The starting design is a 66-residue helical minibinder against the Pho radA intein from Pyrococcus horikoshii. Its first helix lies across the target's strands, while its second helix and the following loop meet the target near a loop at their edge. All structures and binding effects here come from computation, not from measurement.

Target sequence: AFARDTEVYYENDTVPHMESIEEMYSKYASMNGELPFDNGYAVPLDNVFVYTLDIASGEIKKTRASYIYREKVEKLIEIKLSSGYSLKVTPSHPVLLFRDGLQWVPAAEVKPGDVVVGVREEVLRRRIISKGELEFHEVSSVRIIDYNNWVYDLVIPETHNFIAPNGLVLHNAQ

Starting design: MYENLNPSSKRLAKAAAGVYFMWAQADGLDFEEAKEFFLSHQSNLTDEEIDAVIELLREKHEEAAQ

Predicted structure:
Amino acid sequence: AFARDTEVYYENDTVPHMESIEEMYSKYASMNGELPFDNGYAVPLDNVFVYTLDIASGEIKKTRASYIYREKVEKLIEIKLSSGYSLKVTPSHPVLLFRDGLQWVPAAEVKPGDVVVGVREEVLRRRIISKGELEFHEVSSVRIIDYNNWVYDLVIPETHNFIAPNGLVLHNAQ
Amino acid sequence: MYENLNPSSKRLAKAAAGVYFMWAQADGLDFEEAKEFFLSHQSNLTDEEIDAVIELLREKHEEAAQ
């Protein structure tokens, strides 16, 4: 799950939106209500789509998001990348790395020098269905941070990932 | 080429070669097709890193042909 300030891109009835994942949660919770789910709460989504990477083929396509989720946690892992981007996630949250092949690696196991695989940020700006549009980011630092707040996730049933506005490929941990 | 890169550039080149080779194999592409695919789709690598990726792709395709 992601820190509340994590930017997300999604389309609702073909209309693009880009905002923090907390803002997205609050919007849909006010419209649809939230229900207890796992260790937190979930809000059903209708006609919400995200860009996703098919890991096996390298295709970038749109897929449905079914739920948005939140729970409270005490600590996060902050991963800083050579590109200047950062990611703040729960310790067990999978991160897409290349080590000896593409792997989903828990954030707590990520180390400096690892290579995070994402897509070119132009993909979302251009709204392109494409293949092989990758960017590679070296991990510069990893640290545990005190957070004591809500974390959020999207549920992507078909592919279990979605593409952030900065091109990072984000796993849905739920 | 690859041998002359700094450690960070070596890691990036190795990762790119690994991913593009994996996808080329899945699509049944030969080296020249994989090279053209990589060159038309990469965006954040230096010229030296690109040259190293091509060198590594060639080596991977040669090894797979044995």

The binder's Leu12, Ala15, Ala16 and Val19 cover a hydrophobic patch formed by the target's Phe98, Leu102, Val115, Leu134 and Phe136. On one side, the binder's Ser8 and Arg11 meet the target's Glu138. On the other, its Tyr20, Trp23, Asp27, Phe37 and His41 gather around the target's Lys131 and Gly132. Each trial modifies the working design, the best one so far. Substitutions always refer to the binder.

## Trial 1

Gly18 goes to Met, Tyr20 to Lys and Asn44 to Ala. Gly18 grazes the target's Phe98. Tyr20 hydrogen-bonds to the target's Gly132 backbone and packs against Gly132, Leu134 and Phe136, while Asn44 rests on the target's Glu135 and bonds to its Phe136 backbone.

The variant's predicted hold on the target is far weaker, and it is dropped. No reliable pose emerges. Losing an aromatic ring and backbone hydrogen bonds together may be responsible.

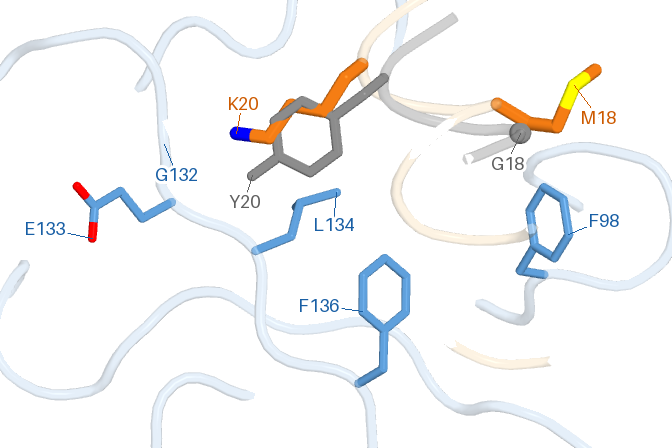
Tyr20 to Lys and Gly18 to Met near the target's Phe98, Gly132, Leu134 and Phe136, with old side chains gray, new ones orange and target residues blue. Throughout, dashed lines are the polar contacts of just the one model drawn; the discussion ignores those that don't recur across predictions.

## Trial 2

Arg11 goes to Gln, Leu12 to Thr and Tyr20 to Trp. On the target, Arg11 forms a salt bridge with Glu138 and bonds to the Gly113 backbone, Leu12 covers Val115 and Phe136, and Tyr20 bonds to Gly132.

This variant is expected to lose much of its affinity and is set aside. Its placement is uncertain. Gln lacks the charge, Thr offers less hydrophobic surface and Trp lacks the hydroxyl, so any of them could contribute.

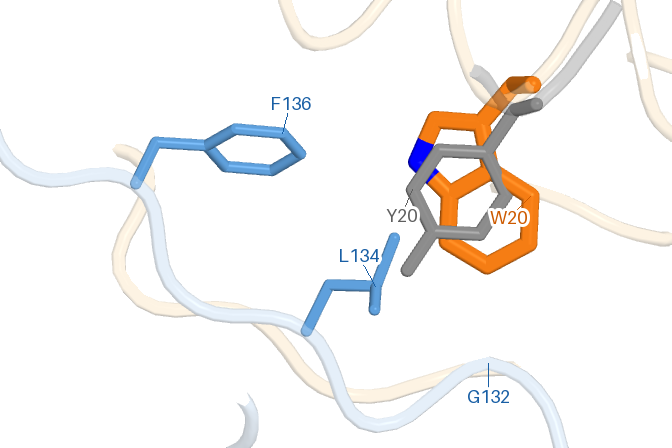
Tyr20 to Trp beside the target's Gly132, Leu134 and Phe136.

## Trial 3

Gly18 goes to Ser, Asp27 to Ala and His41 to Tyr. Gly18 lies at the edge of the target's Phe98. Asp27 pairs with the target's Lys131, and His41 bonds to that lysine's backbone while resting on Gly132 and Glu133.

In the prediction, these substitutions seem to hurt binding badly, and none is kept. The binder finds no dependable position, perhaps because both polar links to the target's Lys131 are disturbed.

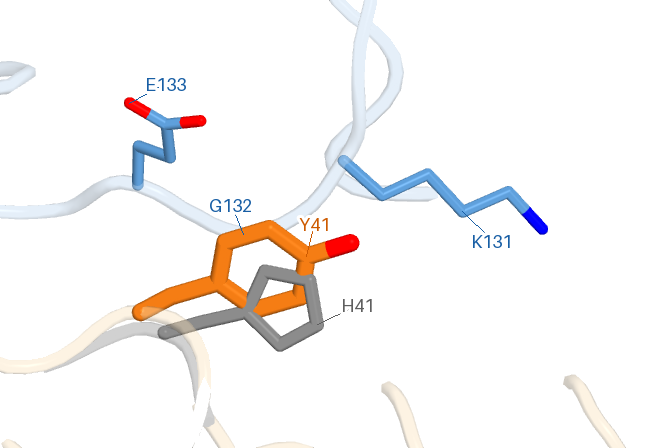
His41 to Tyr beside the target's Lys131, Gly132 and Glu133.

## Trial 4

Met22 goes to Gln, Trp23 to Phe and Ala26 to Glu. Met22 leans on the target's Leu102. Trp23 bonds to the target's Ile55 backbone and packs against Ser57, Gly58, Gly132 and Leu134. Ala26 has no steady contact.

With these in place, predicted binding is stronger, and the variant becomes the working design. Gln22 takes over the bond to the target's Ile55. Phe23 sits against the target's Ala56, Ser57, Gly58, Leu102 and Leu134, and Glu26 reaches Ala56 and Ser57, although Ala15 loses the target's Phe136. Dividing the tryptophan's roles between an amide and a smaller ring may fit better, but no substitution can be credited alone.

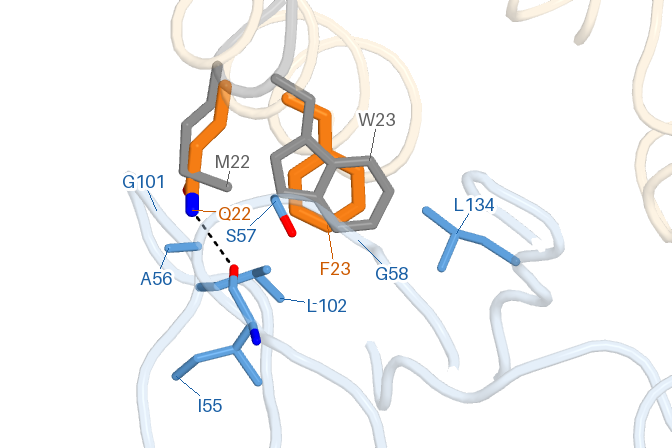
Trp23 to Phe and Met22 to Gln among the target's Ile55, Ala56, Ser57, Gly58, Leu102 and Leu134.

## Trial 5

Ala16 goes to Trp, Tyr20 to Val and Gln22 to Val. Ala16 and Tyr20 both touch the target's Phe136, and Tyr20 and Gln22 bond to the target's backbone at Gly132 and Ile55 respectively.

The changes leave a much weaker predicted binder, which is discarded. It has no trustworthy pose. Valine side chains cannot make either hydrogen bond, and Trp may crowd a space that fits Ala.

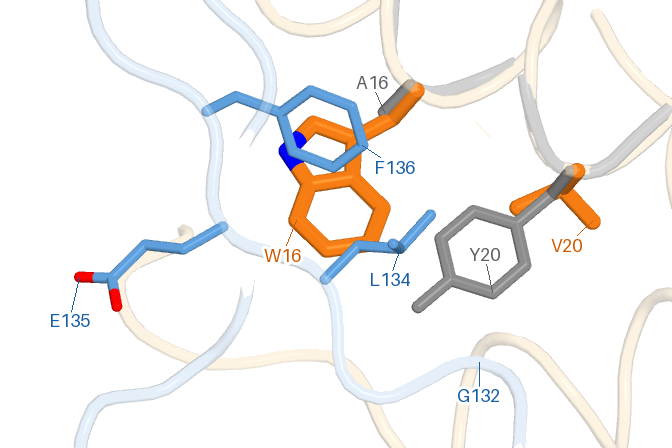
Ala16 to Trp and Tyr20 to Val, laid onto the earlier design's pose near the target's Gly132, Leu134 and Phe136.

## Trial 6

Lys14 goes to Gln, Tyr20 to Leu and Glu26 to Arg. On the target, Lys14 brushes Phe98, Tyr20 spans Gly132, Leu134 and Phe136, and Glu26 lies against Ala56 and Ser57.

The modelled hold is far weaker, so the working design stands. Gln14 remains marginal, Leu20 makes no lasting contact, and Arg26 keeps only the target's Ala56. His41 loses its bond to the target's Lys131, despite new packing by Leu12 and Leu45 elsewhere. Leucine probably lacks the tyrosine's reach.

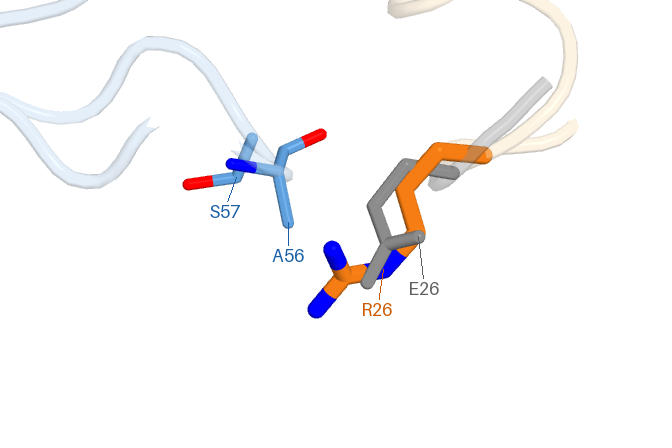
Glu26 to Arg beside the target's Ala56 and Ser57.

## Trial 7

His41 goes to Arg and Thr46 to Ser. His41 bonds to the target's Lys131 backbone and rests on Gly132 and Glu133. Thr46 makes no steady contact.

The variant is predicted to gain affinity and becomes the working design. Arg41 keeps the histidine's contacts and adds a hydrogen bond to the target's Ser130 and a salt bridge with its Glu133. Ser46 stays off the interface. A long, positive side chain beside that glutamate is the likely explanation, though it is not tested alone.

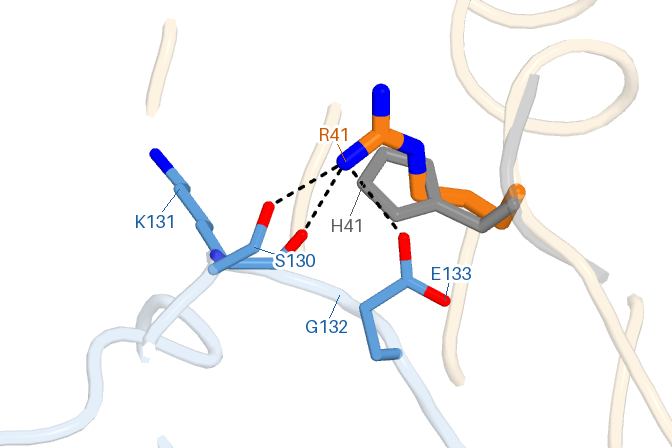
His41 to Arg beside the target's Ser130, Lys131, Gly132 and Glu133.

## Trial 8

Arg11 goes to Asp, Leu12 to Lys and Lys14 to Ala. On the target, Arg11 touches Gly113 and pairs with Glu138, Leu12 covers Val115 and Phe136, and Lys14 skims Phe98.

The set seems to hurt computed binding and is not kept. Asp11 puts a negative charge near the target's Glu138, likely turning attraction into repulsion. Lys12 retains the target's Phe136 but loses Val115, Ala14 stays peripheral, and Glu26 leaves the target's Ala56.

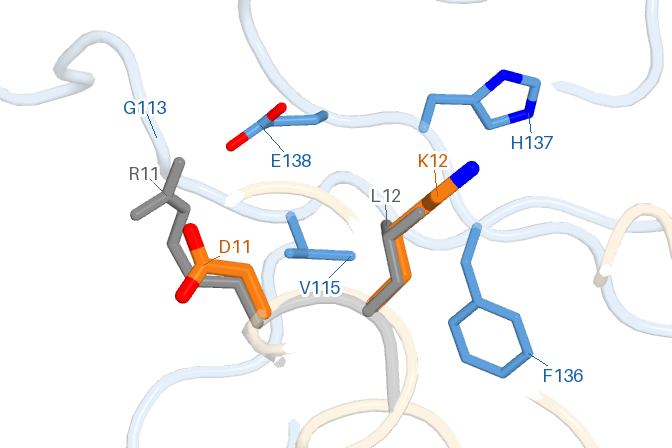
Leu12 to Lys and Arg11 to Asp near the target's Gly113, Val115, Phe136 and Glu138.

## Trial 9

Val19 goes to Ile, Phe23 to Leu and Ser43 to Asp. On the target, Val19 contacts Phe98, Leu102 and Phe136, Phe23 contacts Ala56, Ser57, Gly58 and Leu134, and Ser43 now only grazes Leu134.

With these changes, predicted binding is far weaker than for the working design, which stays. Ile19 adds the target's Val117, but Leu23 makes only glancing contact, and Gln22 and Glu26 lose the target's Ile55–Ser57 loop. Asp43 pairs with the target's Arg120 but also approaches its Glu122 and Glu135. Looser packing and nearby like charges may outweigh the gains.

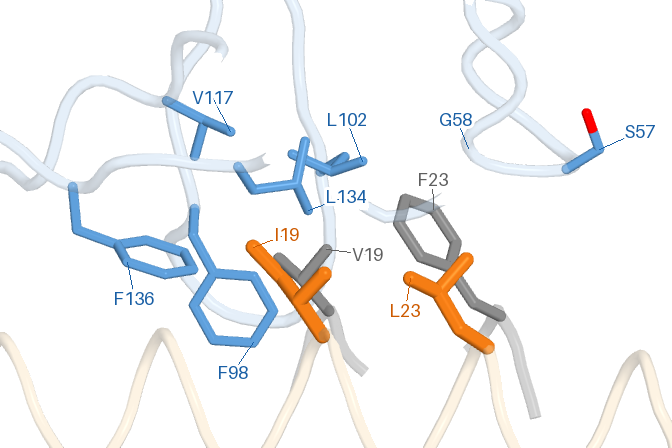
Val19 to Ile and Phe23 to Leu near the target's Ser57, Gly58, Phe98, Leu102, Val117, Leu134 and Phe136.

## Trial 10

Lys14 goes to Gly and Ala16 to Lys. Lys14 brushes the target's Phe98, and Ala16 sits on its Phe136.

The pair leaves a weaker predicted binder and is dropped. Both positions keep their contacts and Ala15 regains the target's Phe136, so the contacts do not explain the result. Glycine may destabilize the helix, or lysine may sit poorly against a hydrophobic surface.

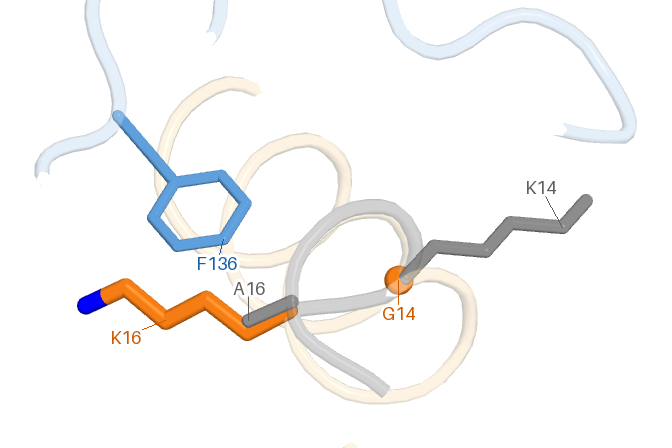
Ala16 to Lys and Lys14 to Gly, with the target's Phe136.

## Trial 11

Asp27 goes to Gln and Phe37 to Gln. Asp27 forms a salt bridge with the target's Lys131, and Phe37 lies against its Lys131 and Gly132.

The variant's computed hold is much weaker, and it is set aside. Gln27 merely grazes the target's Ser57, and Gln37 has no steady partner. Gln22 and Arg41 lose their backbone bonds, and Glu26 leaves the target's Ser57. The charge and the ring probably help seat this whole end of the binder.

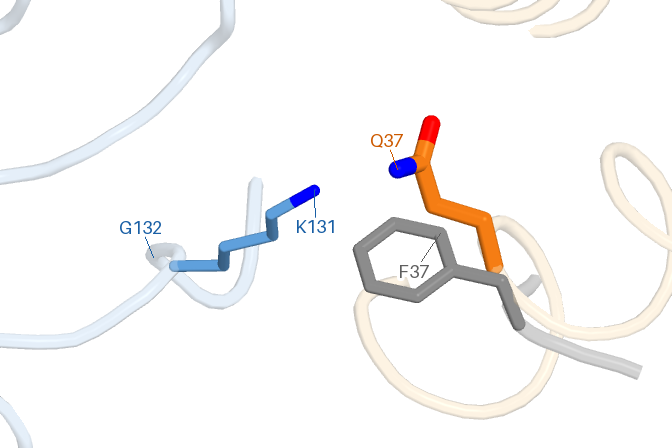
Phe37 to Gln beside the target's Lys131 and Gly132.

## Trial 12

Ser8 goes to Thr and Ala15 to Ile. Ser8 hydrogen-bonds to the target's Glu138, and Ala15 nestles against its Phe98 and Val115.

The variant is expected to lose a great deal of affinity and is discarded. Thr8 loses the hydrogen bond. Ile15 adds the target's Phe136, but Leu12 and Val19 lose that ring, and Arg11 leaves the target's Gly113. The larger side chain may prop the helix away, which new contacts from Ser43 and Leu45 apparently cannot offset.

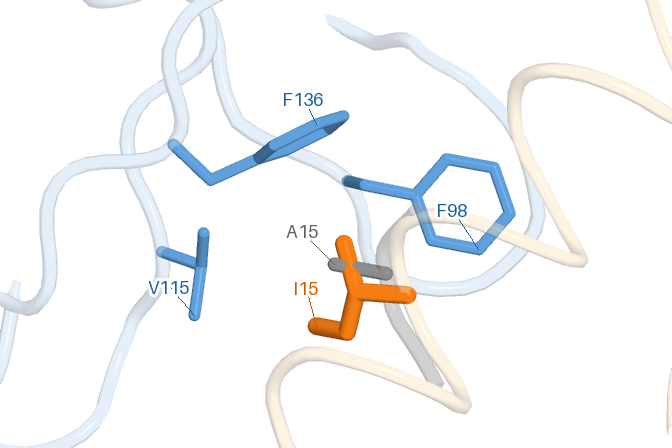
Ala15 to Ile against the target's Phe98, Val115 and Phe136.

## Trial 13

Gly18 goes to Ser and Phe37 to Leu. Gly18 hardly meets the target's Phe98, while Phe37 covers its Lys131 and Gly132.

In the model, the pair seems to hurt binding greatly, and neither is kept. Ser18 now packs against the target's Phe98 and Ala15 reaches its Phe136, but Leu37 only skims the target's Lys131 and Glu26 loses Ala56. A flat ring may cover this loop better than leucine, although Ser18 could share the blame.

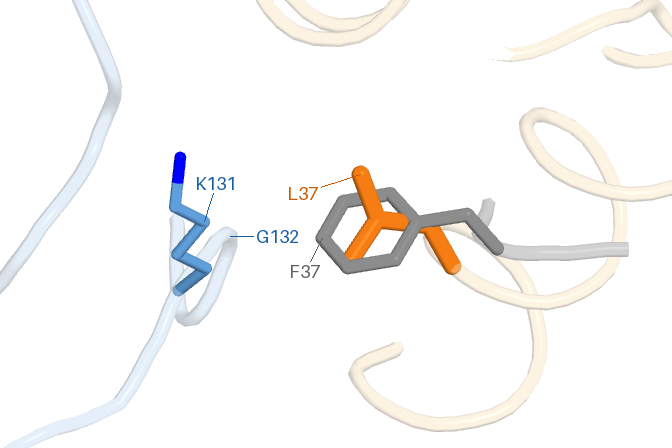
Phe37 to Leu beside the target's Lys131 and Gly132.

## Trial 14

Lys14 goes to Phe, Ala15 to Pro and Glu26 to Val. On the target, Lys14 grazes Phe98, Ala15 touches Phe98 and Val115, and Glu26 touches Ala56 and Ser57.

With these in place, predicted binding is far weaker, and the working design stays. Phe14 gains packing on the target's Phe98, Pro15 keeps the alanine's contacts, and Val26 retains only the target's Ser57. Ser8 and Arg11 lose the target's Glu138 and Gly113 respectively, consistent with proline distorting the helix.

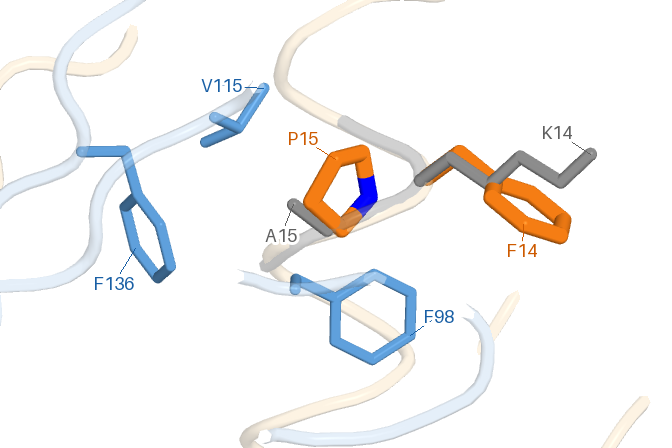
Ala15 to Pro and Lys14 to Phe near the target's Phe98, Val115 and Phe136.

## Trial 15

Arg41 goes to Lys, Arg58 to Glu and Glu63 to Lys. Arg41 engages the target's loop from Ser130 to Glu133. The other two lie in the binder's third helix, without steady target contact.

The substitutions leave a stronger predicted binder, which becomes the working design. Lys41 keeps the hydrogen bonds and salt bridge but no longer packs against the target's Glu133. The binder's Glu58 and Lys63 stay off the interface. These contacts do not account for the gain.

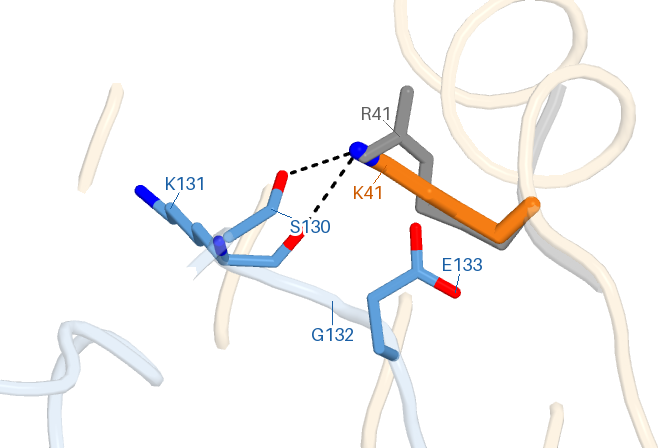
Arg41 to Lys beside the target's Ser130, Lys131, Gly132 and Glu133.

## Trial 16

Arg11 goes to Ser, Gly18 to Ser and Gln22 to Tyr. On the target, Arg11 touches Gly113 and pairs with Glu138, Gly18 brushes Phe98, and Gln22 now bonds to the backbone of both Ile55 and Ala56.

The predicted hold is far weaker, and the variant is dropped. No convincing pose is found, plausibly because polar anchors at both ends of the first helix go at once.

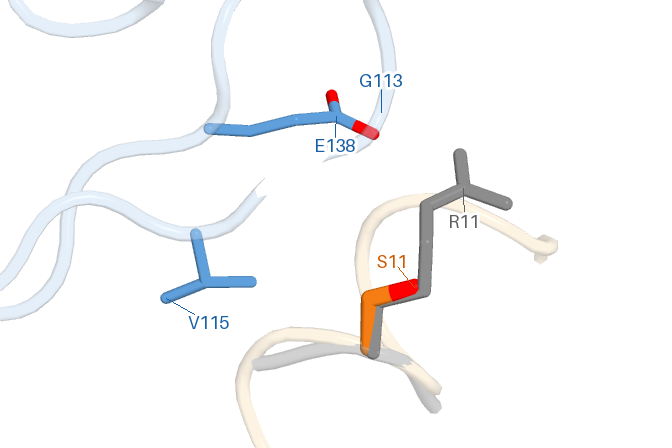
Arg11 to Ser near the target's Gly113, Val115 and Glu138.

## Trial 17

Tyr20 goes to Met, Phe23 to Met and Phe37 to Tyr. On the target, Tyr20 bonds to Gly132 and covers Leu134 and Phe136, Phe23 bridges the Ala56–Gly58 stretch to Leu102 and Leu134, and Phe37 covers Lys131 and Gly132.

The variant is expected to lose much affinity and is not kept. Met20 retains only the target's Leu134, and Met23 loses its Ala56 and Leu102. Tyr37 adds bonds to the target's Lys131 and Gly132 backbone and Leu45 reaches its Phe136, but Gln22 loses its backbone bonds and Lys41 leaves the target's Ser130. Flexible methionines probably fill these sites less well than rings.

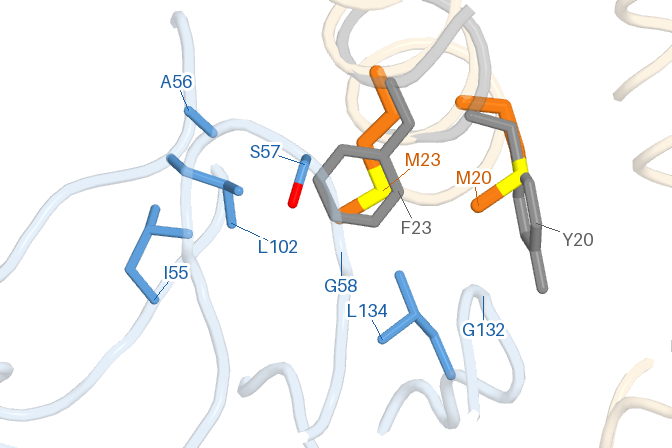
Phe23 to Met and Tyr20 to Met near the target's Ala56, Ser57, Gly58, Leu102, Gly132 and Leu134.

## The final design

The best design comes from trial 15 and carries Gln22, Phe23, Glu26, Lys41, Ser46, Glu58 and Lys63. It is predicted to bind far better than the starting design, with a confidently modelled interface.

Final sequence: MYENLNPSSKRLAKAAAGVYFQFAQEDGLDFEEAKEFFLSKQSNLSDEEIDAVIELLEEKHEKAAQ

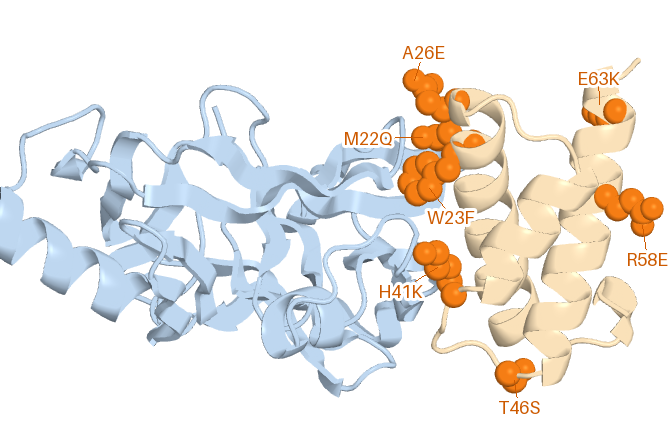
The final complex, with the target pale blue, the binder pale orange and side chains that differ from the start as orange spheres.

## What the target wants

The predictions favor a helix lying close against the target's hydrophobic patch, with Leu12 and Val19 flanking small alanines at binder positions 15 and 16. They also favor aromatic rings at binder positions 20, 23 and 37. Tyr20 combines packing with a bond to the target's Gly132 backbone, and every variant replacing it fares far worse, though always alongside other substitutions.

Around this core, the favored charges complement the target: Arg11 for its Glu138, Asp27 for its Lys131, and Lys or Arg at position 41 for its Glu133. The binder's Ser8 adds a hydrogen bond to that same Glu138, its Gln22 and Asn44 offer amides to exposed target backbone, and its Glu26 rests on the target's Ala56 and Ser57.

The predictions argue against non-aromatic replacements for the rings, bulky side chains at binder positions 15 and 16, proline or added glycine within the first helix, and acids near the target's glutamates. A new contact seems to be worth little when it comes with the loss of established ones nearby.